User: A loop phenylalanine, with several binder side chains gathered around it, marks the site on this bacterial polyketide cyclase.

Target: MTEANEFVYTRVLDAPRELVFKVWSEVEHLKNWWGPVGLELGIAKLDFRPGGIFHYNMRSPEGDVMWGRFVYREIIAPEKIVFINSFSNEEGDAVRAPFSAEFPIEILNTVSFIENEGKTTLTLRGAPLNATEEELIFYSGMFESMEQGFGGTFDQLAEYLTKV

Starting minibinder: SELAEIVERGGLAKFPRFVERYRRRARRDLRRVRRRLGGGSREAIEAELVRVMRTDLAPLLPYFPMDYPLLVRFAKVLARQAMA

Structure prediction before any mutation:
Amino acid sequence: MTEANEFVYTRVLDAPRELVFKVWSEVEHLKNWWGPVGLELGIAKLDFRPGGIFHYNMRSPEGDVMWGRFVYREIIAPEKIVFINSFSNEEGDAVRAPFSAEFPIEILNTVSFIENEGKTTLTLRGAPLNATEEELIFYSGMFESMEQGFGGTFDQLAEYLTKV
Amino acid sequence: SELAEIVERGGLAKFPRFVERYRRRARRDLRRVRRRLGGGSREAIEAELVRVMRTDLAPLLPYFPMDYPLLVRFAKVLARQAMA
Repeated sequence: MTEANEFVYTRVLDAPRELVFKVWSEVEHLKNWWGPVGLELGIAKLDFRPGGIFHYNMRSPEGDVMWGRFVYREIIAPEKIVFINSFSNEEGDAVRAPFSAEFPIEILNTVSFIENEGKTTLTLRGAPLNATEEELIFYSGMFESMEQGFGGTFDQLAEYLTKV
Repeated sequence: SELAEIVERGGLAKFPRFVERYRRRARRDLRRVRRRLGGGSREAIEAELVRVMRTDLAPLLPYFPMDYPLLVRFAKVLARQAMA
């Protein structure tokens, strides 16, 4: 079922599925774990429903920012969250990643949660939307880097879950 | 070199075009900073360029093993090279 241009990342989290799902659904939880290591959420506006938008910026200790956006497509609690992920501007429009003209602007992410023996397997899938062949090839070439980057974010999630 | 260490630790060894792109961007950012600060001191221009470069580089963080401290080092190296 995995296409050559689909990113798949899996993480086992030591928490029940209801809790793992909940910490994706509220700004007060997302503030504690979402984003790159070393940055924290600043402005964050969350409308957690199909068609809703999560629009946020990330702040460094020195005040730097970058913006991102999810547009939710499907939410099946506590099983699945589907959203369009992109960098954004301050107005909430999707923008291209500044590091590459070939990185796809919008990625369809599917996050699924399966509970087994009190632990939750989180699977994140990423598939570019409306991407050119060149964008698809570039995206696939980044899978190793993306695994390492998402690994850092999901380390933060795992740590946060020990405190909730 | 310090740049080579950063490139390796930051997961950019397979993406030399990104490093070159950011070198070029540092020079463009320097022109912008100089225009904005007028005749500011070298120290003031360098500090502002580093600040701008941190923002320019931040989008790497979600998708690469580079952490924020390493990104700050990267910004400083790029700024120093552009101003050399």

How do the two meet?

Model: That residue is the target's Phe99. It belongs to a hydrophobic surface with Phe87, Phe138, Met142 and Met146, bordered by the acidic Asp64 and Glu144. The binder covers it mainly with its second and third helices and nearby loops. Every structure and binding outcome here comes from computation, not measurement.

User: The binder's loop residue Phe64 rests on the target's Met142 and Ser145. What does F64R do?

Model: The predicted effect is strongly negative, and no reliable bound arrangement emerges. A charged side chain is probably a poor replacement for a ring lying against methionine. Phe64 stays.

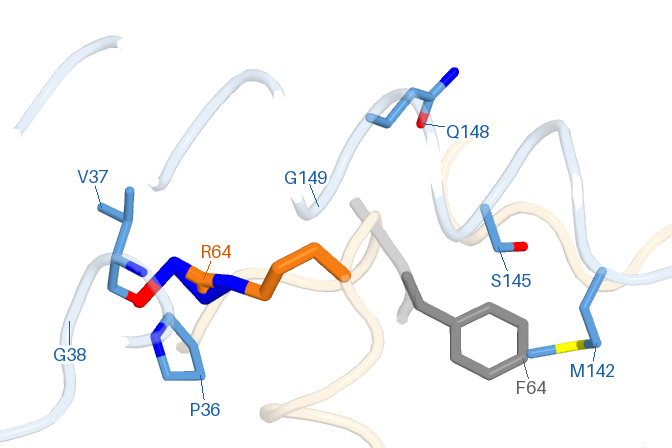
F64R near the target's Met142 and Ser145, with the old side chain gray, the new one orange and target residues blue. These views use one predicted model apiece and draw its polar contacts as dashes; the text follows the consensus of the predictions, so the two can differ.

User: Thr55, in helix 3, grazes the target's Asp64 and Val65. What about T55R?

Model: The prediction is essentially unchanged. Arginine finds no lasting partner despite the nearby acid, so the starting design remains the reference.

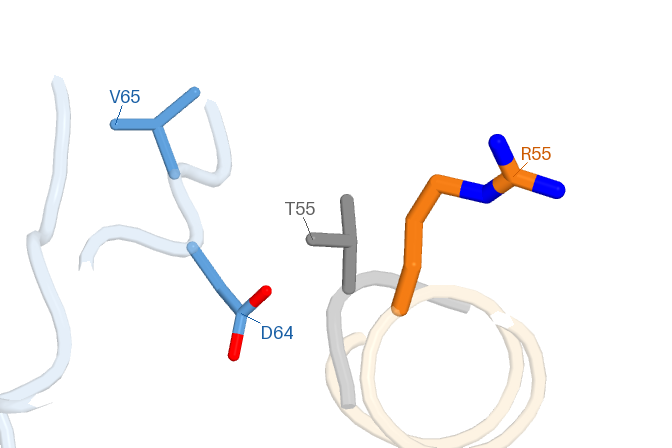
T55R beside the target's Asp64 and Val65.

User: Lys14 forms a salt bridge with the target's Glu144, and Arg54 forms one with Asp64 while lying against Glu62. How does K14Y/R54Y fare?

Model: It is expected to be a much weaker binder, has no dependable pose and is set aside. Losing charge pairing with the target's acids is a plausible cause, though neither substitution can be blamed individually.

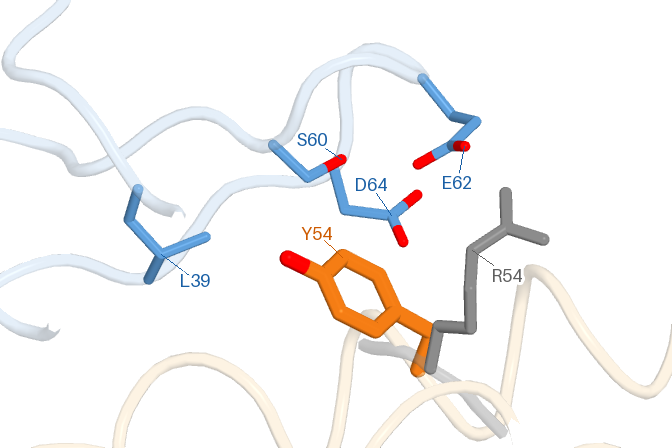
R54Y, with the variant laid onto the earlier design's pose, near the target's Glu62 and Asp64.

User: In helix 2, Phe18 contacts the target's Phe99, Ser100 and Phe138, and Arg21 hydrogen-bonds to the backbone of its Pro98. What happens with F18V/R21T?

Model: The modelled interaction gets much stronger, making this the best design so far. Val18 still meets Phe99 and Phe138, while Thr21 only brushes Pro98 and Phe99. Elsewhere, the binder's Phe15 gains the target's Gly141, its Tyr63 trades Phe150 for Met142, and its Tyr68 leaves Gly38. Smaller side chains may let the binder settle differently, but the credit belongs to the pair.

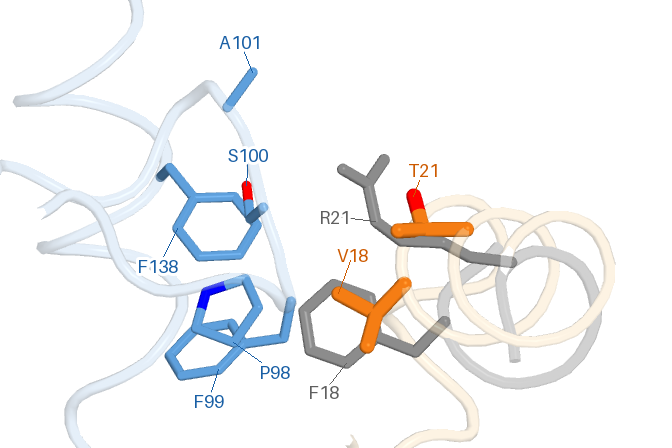
F18V/R21T beside the target's Pro98, Phe99 and Phe138.

User: On that new background, Arg25 lightly touches the target's Pro98. Does R25K matter?

Model: The predicted effect is neutral, and Arg25 stays. Lysine makes no persistent contact, and the binder's Pro62 slips off the target's Phe87 without evident cost.

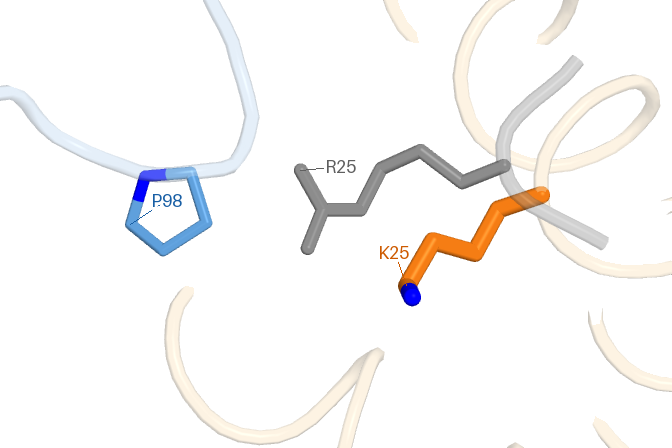
R25K near the target's Pro98.

User: Val18 sits against the target's Phe99 and Phe138. What about V18N?

Model: It is expected to hurt badly, leaving no credible pose. Valine and phenylalanine both offer those rings a nonpolar surface, whereas asparagine probably buries an amide without hydrogen-bond partners. Val18 is kept.

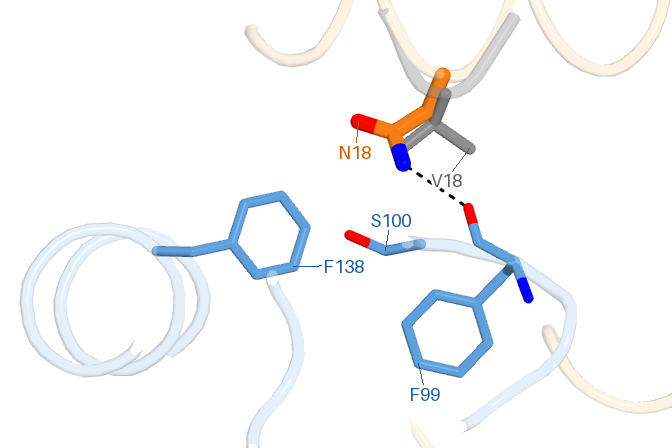
V18N beside the target's Phe99 and Phe138.

User: Asp56, in helix 3, just reaches the target's Pro98. What does D56E do?

Model: It performs about equally in silico and is not adopted. Glutamate has no stable target contact. The binder's Arg25 gains a hydrogen bond to the Pro98 backbone, while its Tyr63 loses one to the target's Met146.

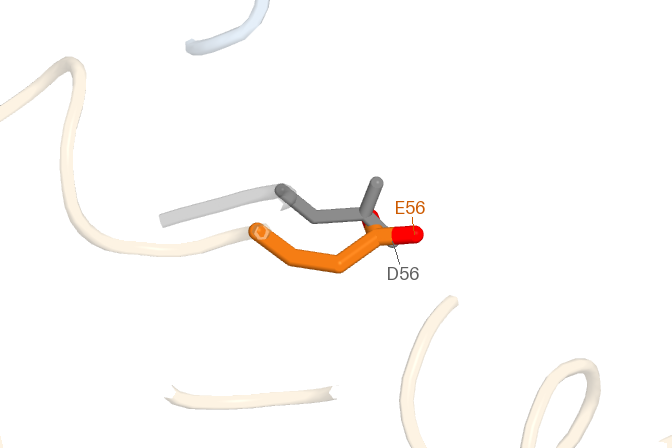
D56E, with no target residue close enough to be drawn.

User: And D56L, replacing the same aspartate at the edge of Pro98?

Model: The predicted effect is positive, and Leu56 is carried forward. It too only skims Pro98, although the binder's Tyr63 regains the target's Phe150. Direct contacts do not explain the gain. Since glutamate makes no difference, removing the charge or stabilizing the helix may contribute.

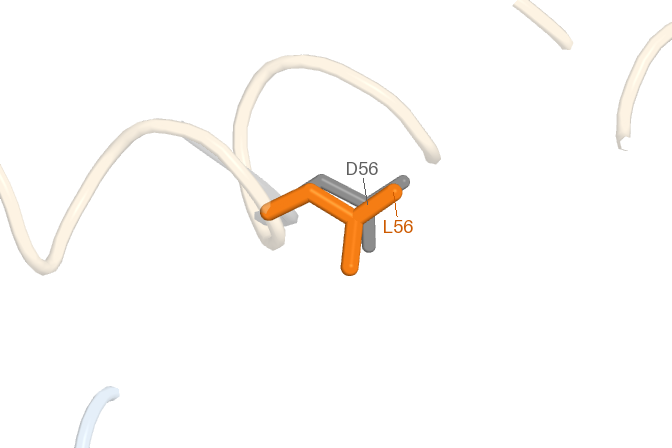
D56L, with no target residue near enough to appear.

User: The binder's loop residue Phe15 lies across the target's Phe138, Gly141 and Met142. How does F15L compare?

Model: It underperforms in silico by a wide margin, so Phe15 stays. Leucine retains only Phe138. The binder's Tyr63 picks up the target's Phe99, but its Val18 loses that ring, and its Ala58 and Pro59 leave the target's Met66. The broad aromatic side chain seems to help seat the whole interface.

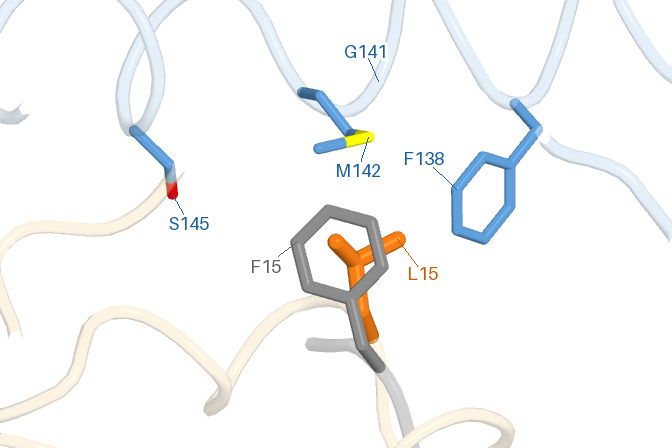
F15L against the target's Phe138, Gly141 and Met142.

User: Tyr63 nestles among the target's Phe87, Phe103, Met142, Met146 and Phe150, with a backbone hydrogen bond to Met146. What if it changes along with Phe15, in F15I/Y63M?

Model: The modelled interaction gets far weaker, and the binder cannot be placed with confidence. Removing both rings probably leaves the hydrophobic surface poorly filled, though this trial cannot separate their contributions. Both are retained.

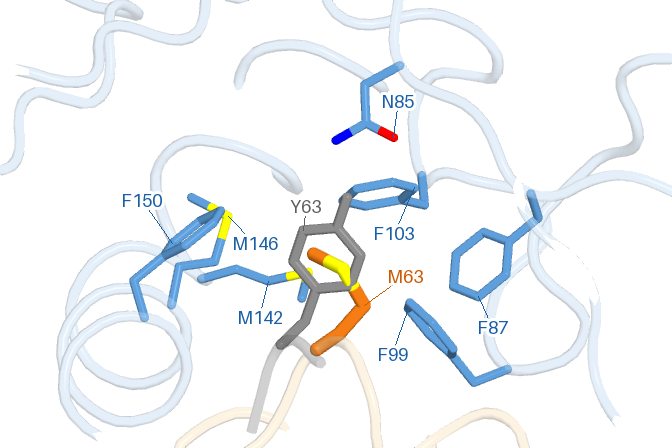
Y63M among the target's Phe87, Phe103, Met142, Met146 and Phe150.

User: Ala58, in helix 3, touches the target's Met66. What comes of A58L?

Model: This variant is expected to be a stronger binder and becomes the best design so far. Leucine keeps Met66 and also reaches the target's Leu39, Asp64 and Val65. It likely fills space that alanine leaves empty, outweighing a lost hydrogen bond between the binder's Tyr68 and Asp64.

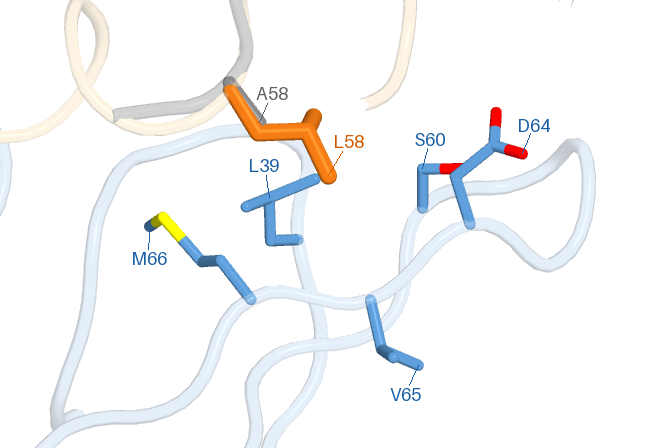
A58L beside the target's Leu39, Asp64, Val65 and Met66.

User: Arg17, in helix 2, has a salt bridge to the target's Glu102. What about R17N?

Model: The modelled interaction holds level, and the substitution is not kept. Asparagine makes no regular contact, suggesting that the bridge adds little, as is common for ion pairs exposed to water.

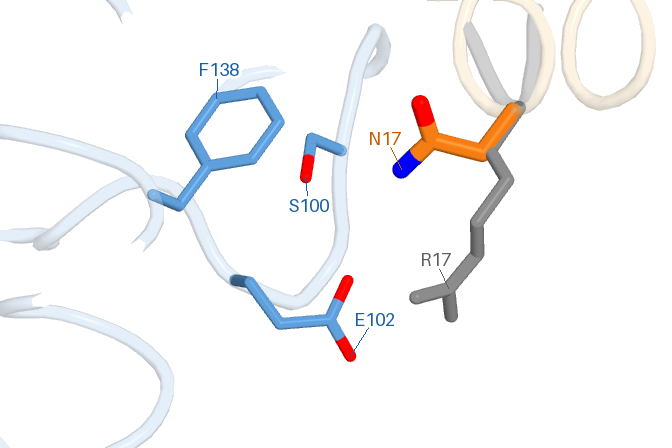
R17N near the target's Ser100, Glu102 and Phe138.

User: Leu78, in helix 4, has no sustained contact with the target. Does L78I change anything?

Model: It is expected neither to help nor to hurt. Isoleucine is chemically similar and also stays clear of the target, so Leu78 remains.

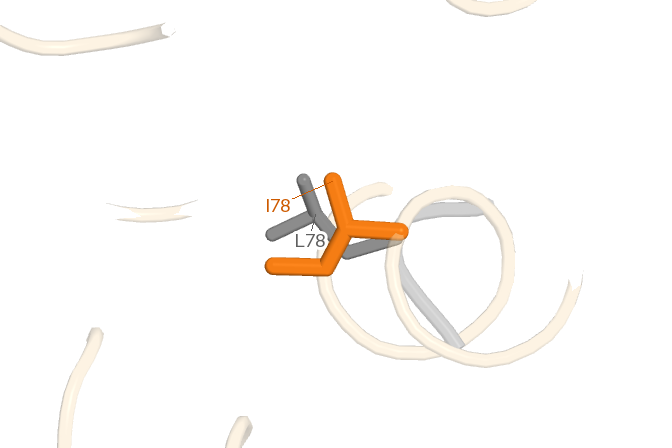
L78I, with no target residue within drawing distance.

User: Tyr22, in helix 2, leans on the target's Phe99. How does Y22V do?

Model: It roughly ties in silico, and Tyr22 stays. Valine still meets Phe99, and the binder's Thr21 and Leu56 close in on the target's Phe99 and Pro98, among other shifts. A smaller nonpolar contact appears sufficient here.

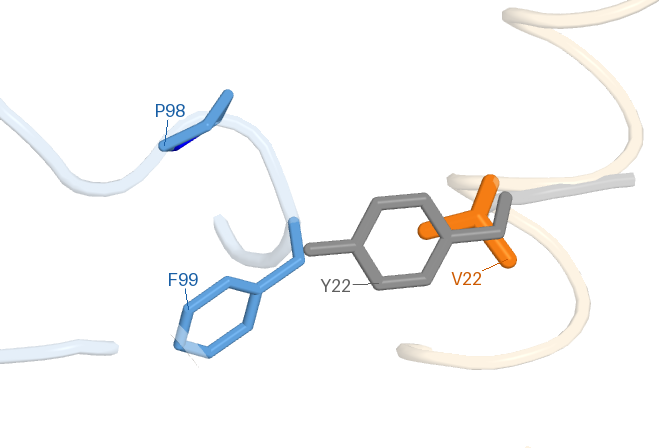
Y22V beside the target's Pro98 and Phe99.

User: The binder's loop residue Pro62 contacts the target's Pro36, Met66 and Phe87. What does P62Q do?

Model: The predicted effect is negligible, so proline is retained. Glutamine keeps Phe87 and hydrogen-bonds to the target's Asn85. That may offset the lost packing and the loss of the backbone bond from the binder's Tyr63 to Met146.

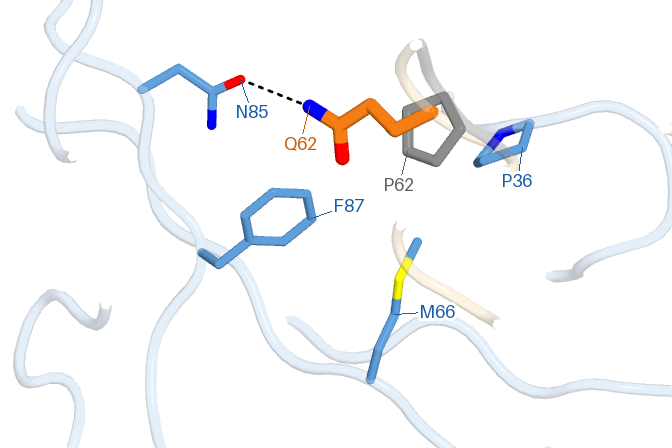
P62Q near the target's Pro36, Met66, Asn85 and Phe87.

User: E46R/P62M replaces that proline along with Glu46, a helix 3 residue with no settled target contact. What is the result?

Model: Predicted binding is about the same, and neither substitution is carried forward. Arg46 finds no steady partner, while Met62 covers the same target residues as proline. The proline ring itself seems dispensable.

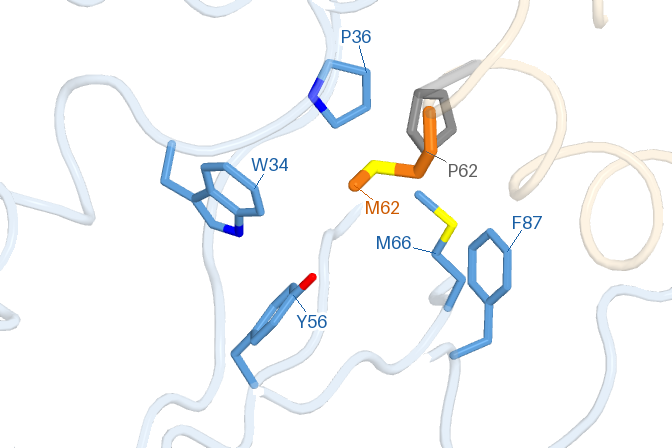
P62M near the target's Pro36, Met66 and Phe87.

User: Returning to Arg17 and its bridge to the target's Glu102, what about R17K?

Model: The prediction hardly moves, and Arg17 stays. Lysine keeps the charge but forms no lasting bridge. As with asparagine, this suggests the pairing is optional.

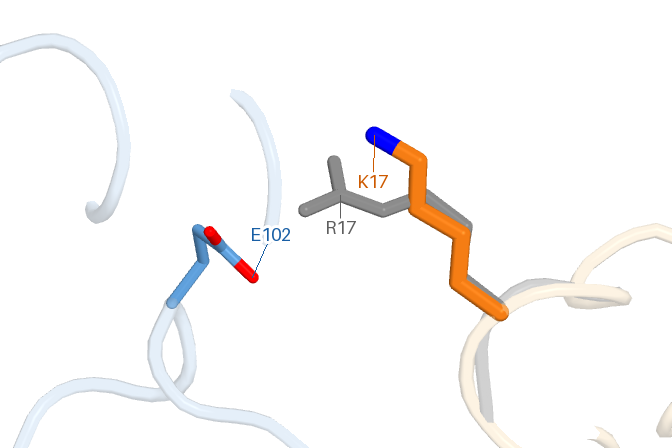
R17K near the target's Glu102.

User: Leu58 fits against the target's Leu39, Asp64, Val65 and Met66. How does L58N fare?

Model: It is expected to hurt greatly, so leucine is kept. Asparagine holds only Met66, and the binder's Thr55 loses a hydrogen bond to Asp64. Though near leucine in size, the polar amide probably suits this largely greasy patch poorly.

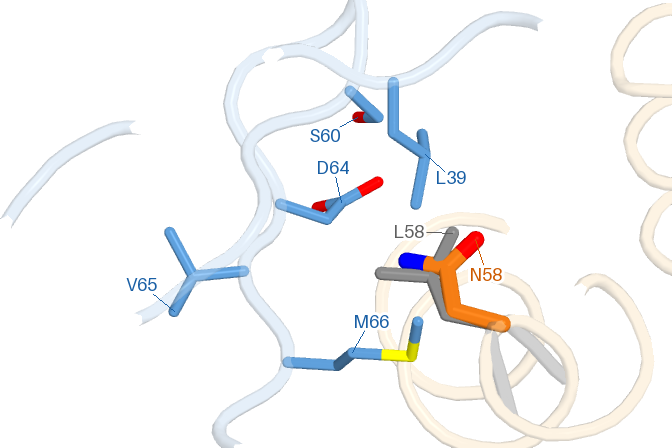
L58N beside the target's Leu39, Asp64, Val65 and Met66.

User: Which design comes out best overall?

Model: The one carrying F18V/R21T/D56L/A58L, which far outperforms the starting design in silico.

Its sequence: SELAEIVERGGLAKFPRVVETYRRRARRDLRRVRRRLGGGSREAIEAELVRVMRTLLLPLLPYFPMDYPLLVRFAKVLARQAMA

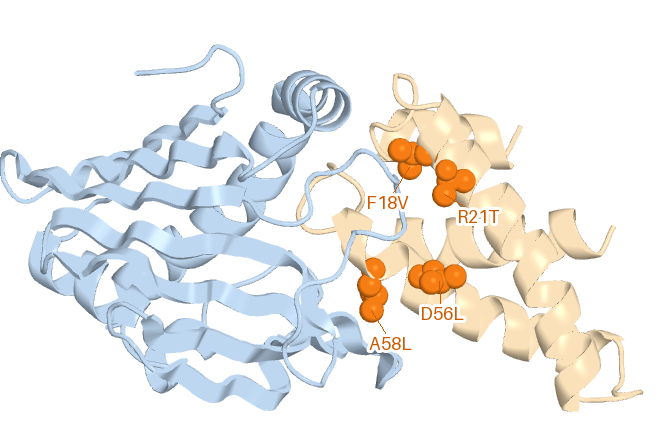
The whole final complex, with the target pale blue, the binder pale orange and the side chains that differ from the start as orange spheres.

User: What does this target want from a binder?

Model: The predictions favor well-fitted hydrophobic side chains. In the binder's loops, that means Phe15 against the target's Phe138 and Met142, and Phe64 against its Met142 and Ser145. The binder's Tyr63 also looks central, although it is changed only in a pair. On the helices, the predictions favor leucine at 58 for the target's Leu39 and Met66 patch, valine at 18 together with threonine at 21 beside its Phe99, and leucine over an acid at 56.

Binder positions 17, 22, 25, 46, 55, 62 and 78 tolerate the substitutions tried. The changes predicted to be worth avoiding are a polar amide at 18 or 58, arginine at 64, shrinking the ring at 15 to leucine, and replacing Lys14 and Arg54 together with tyrosines, which gives up their salt bridges to the target's Glu144 and Asp64.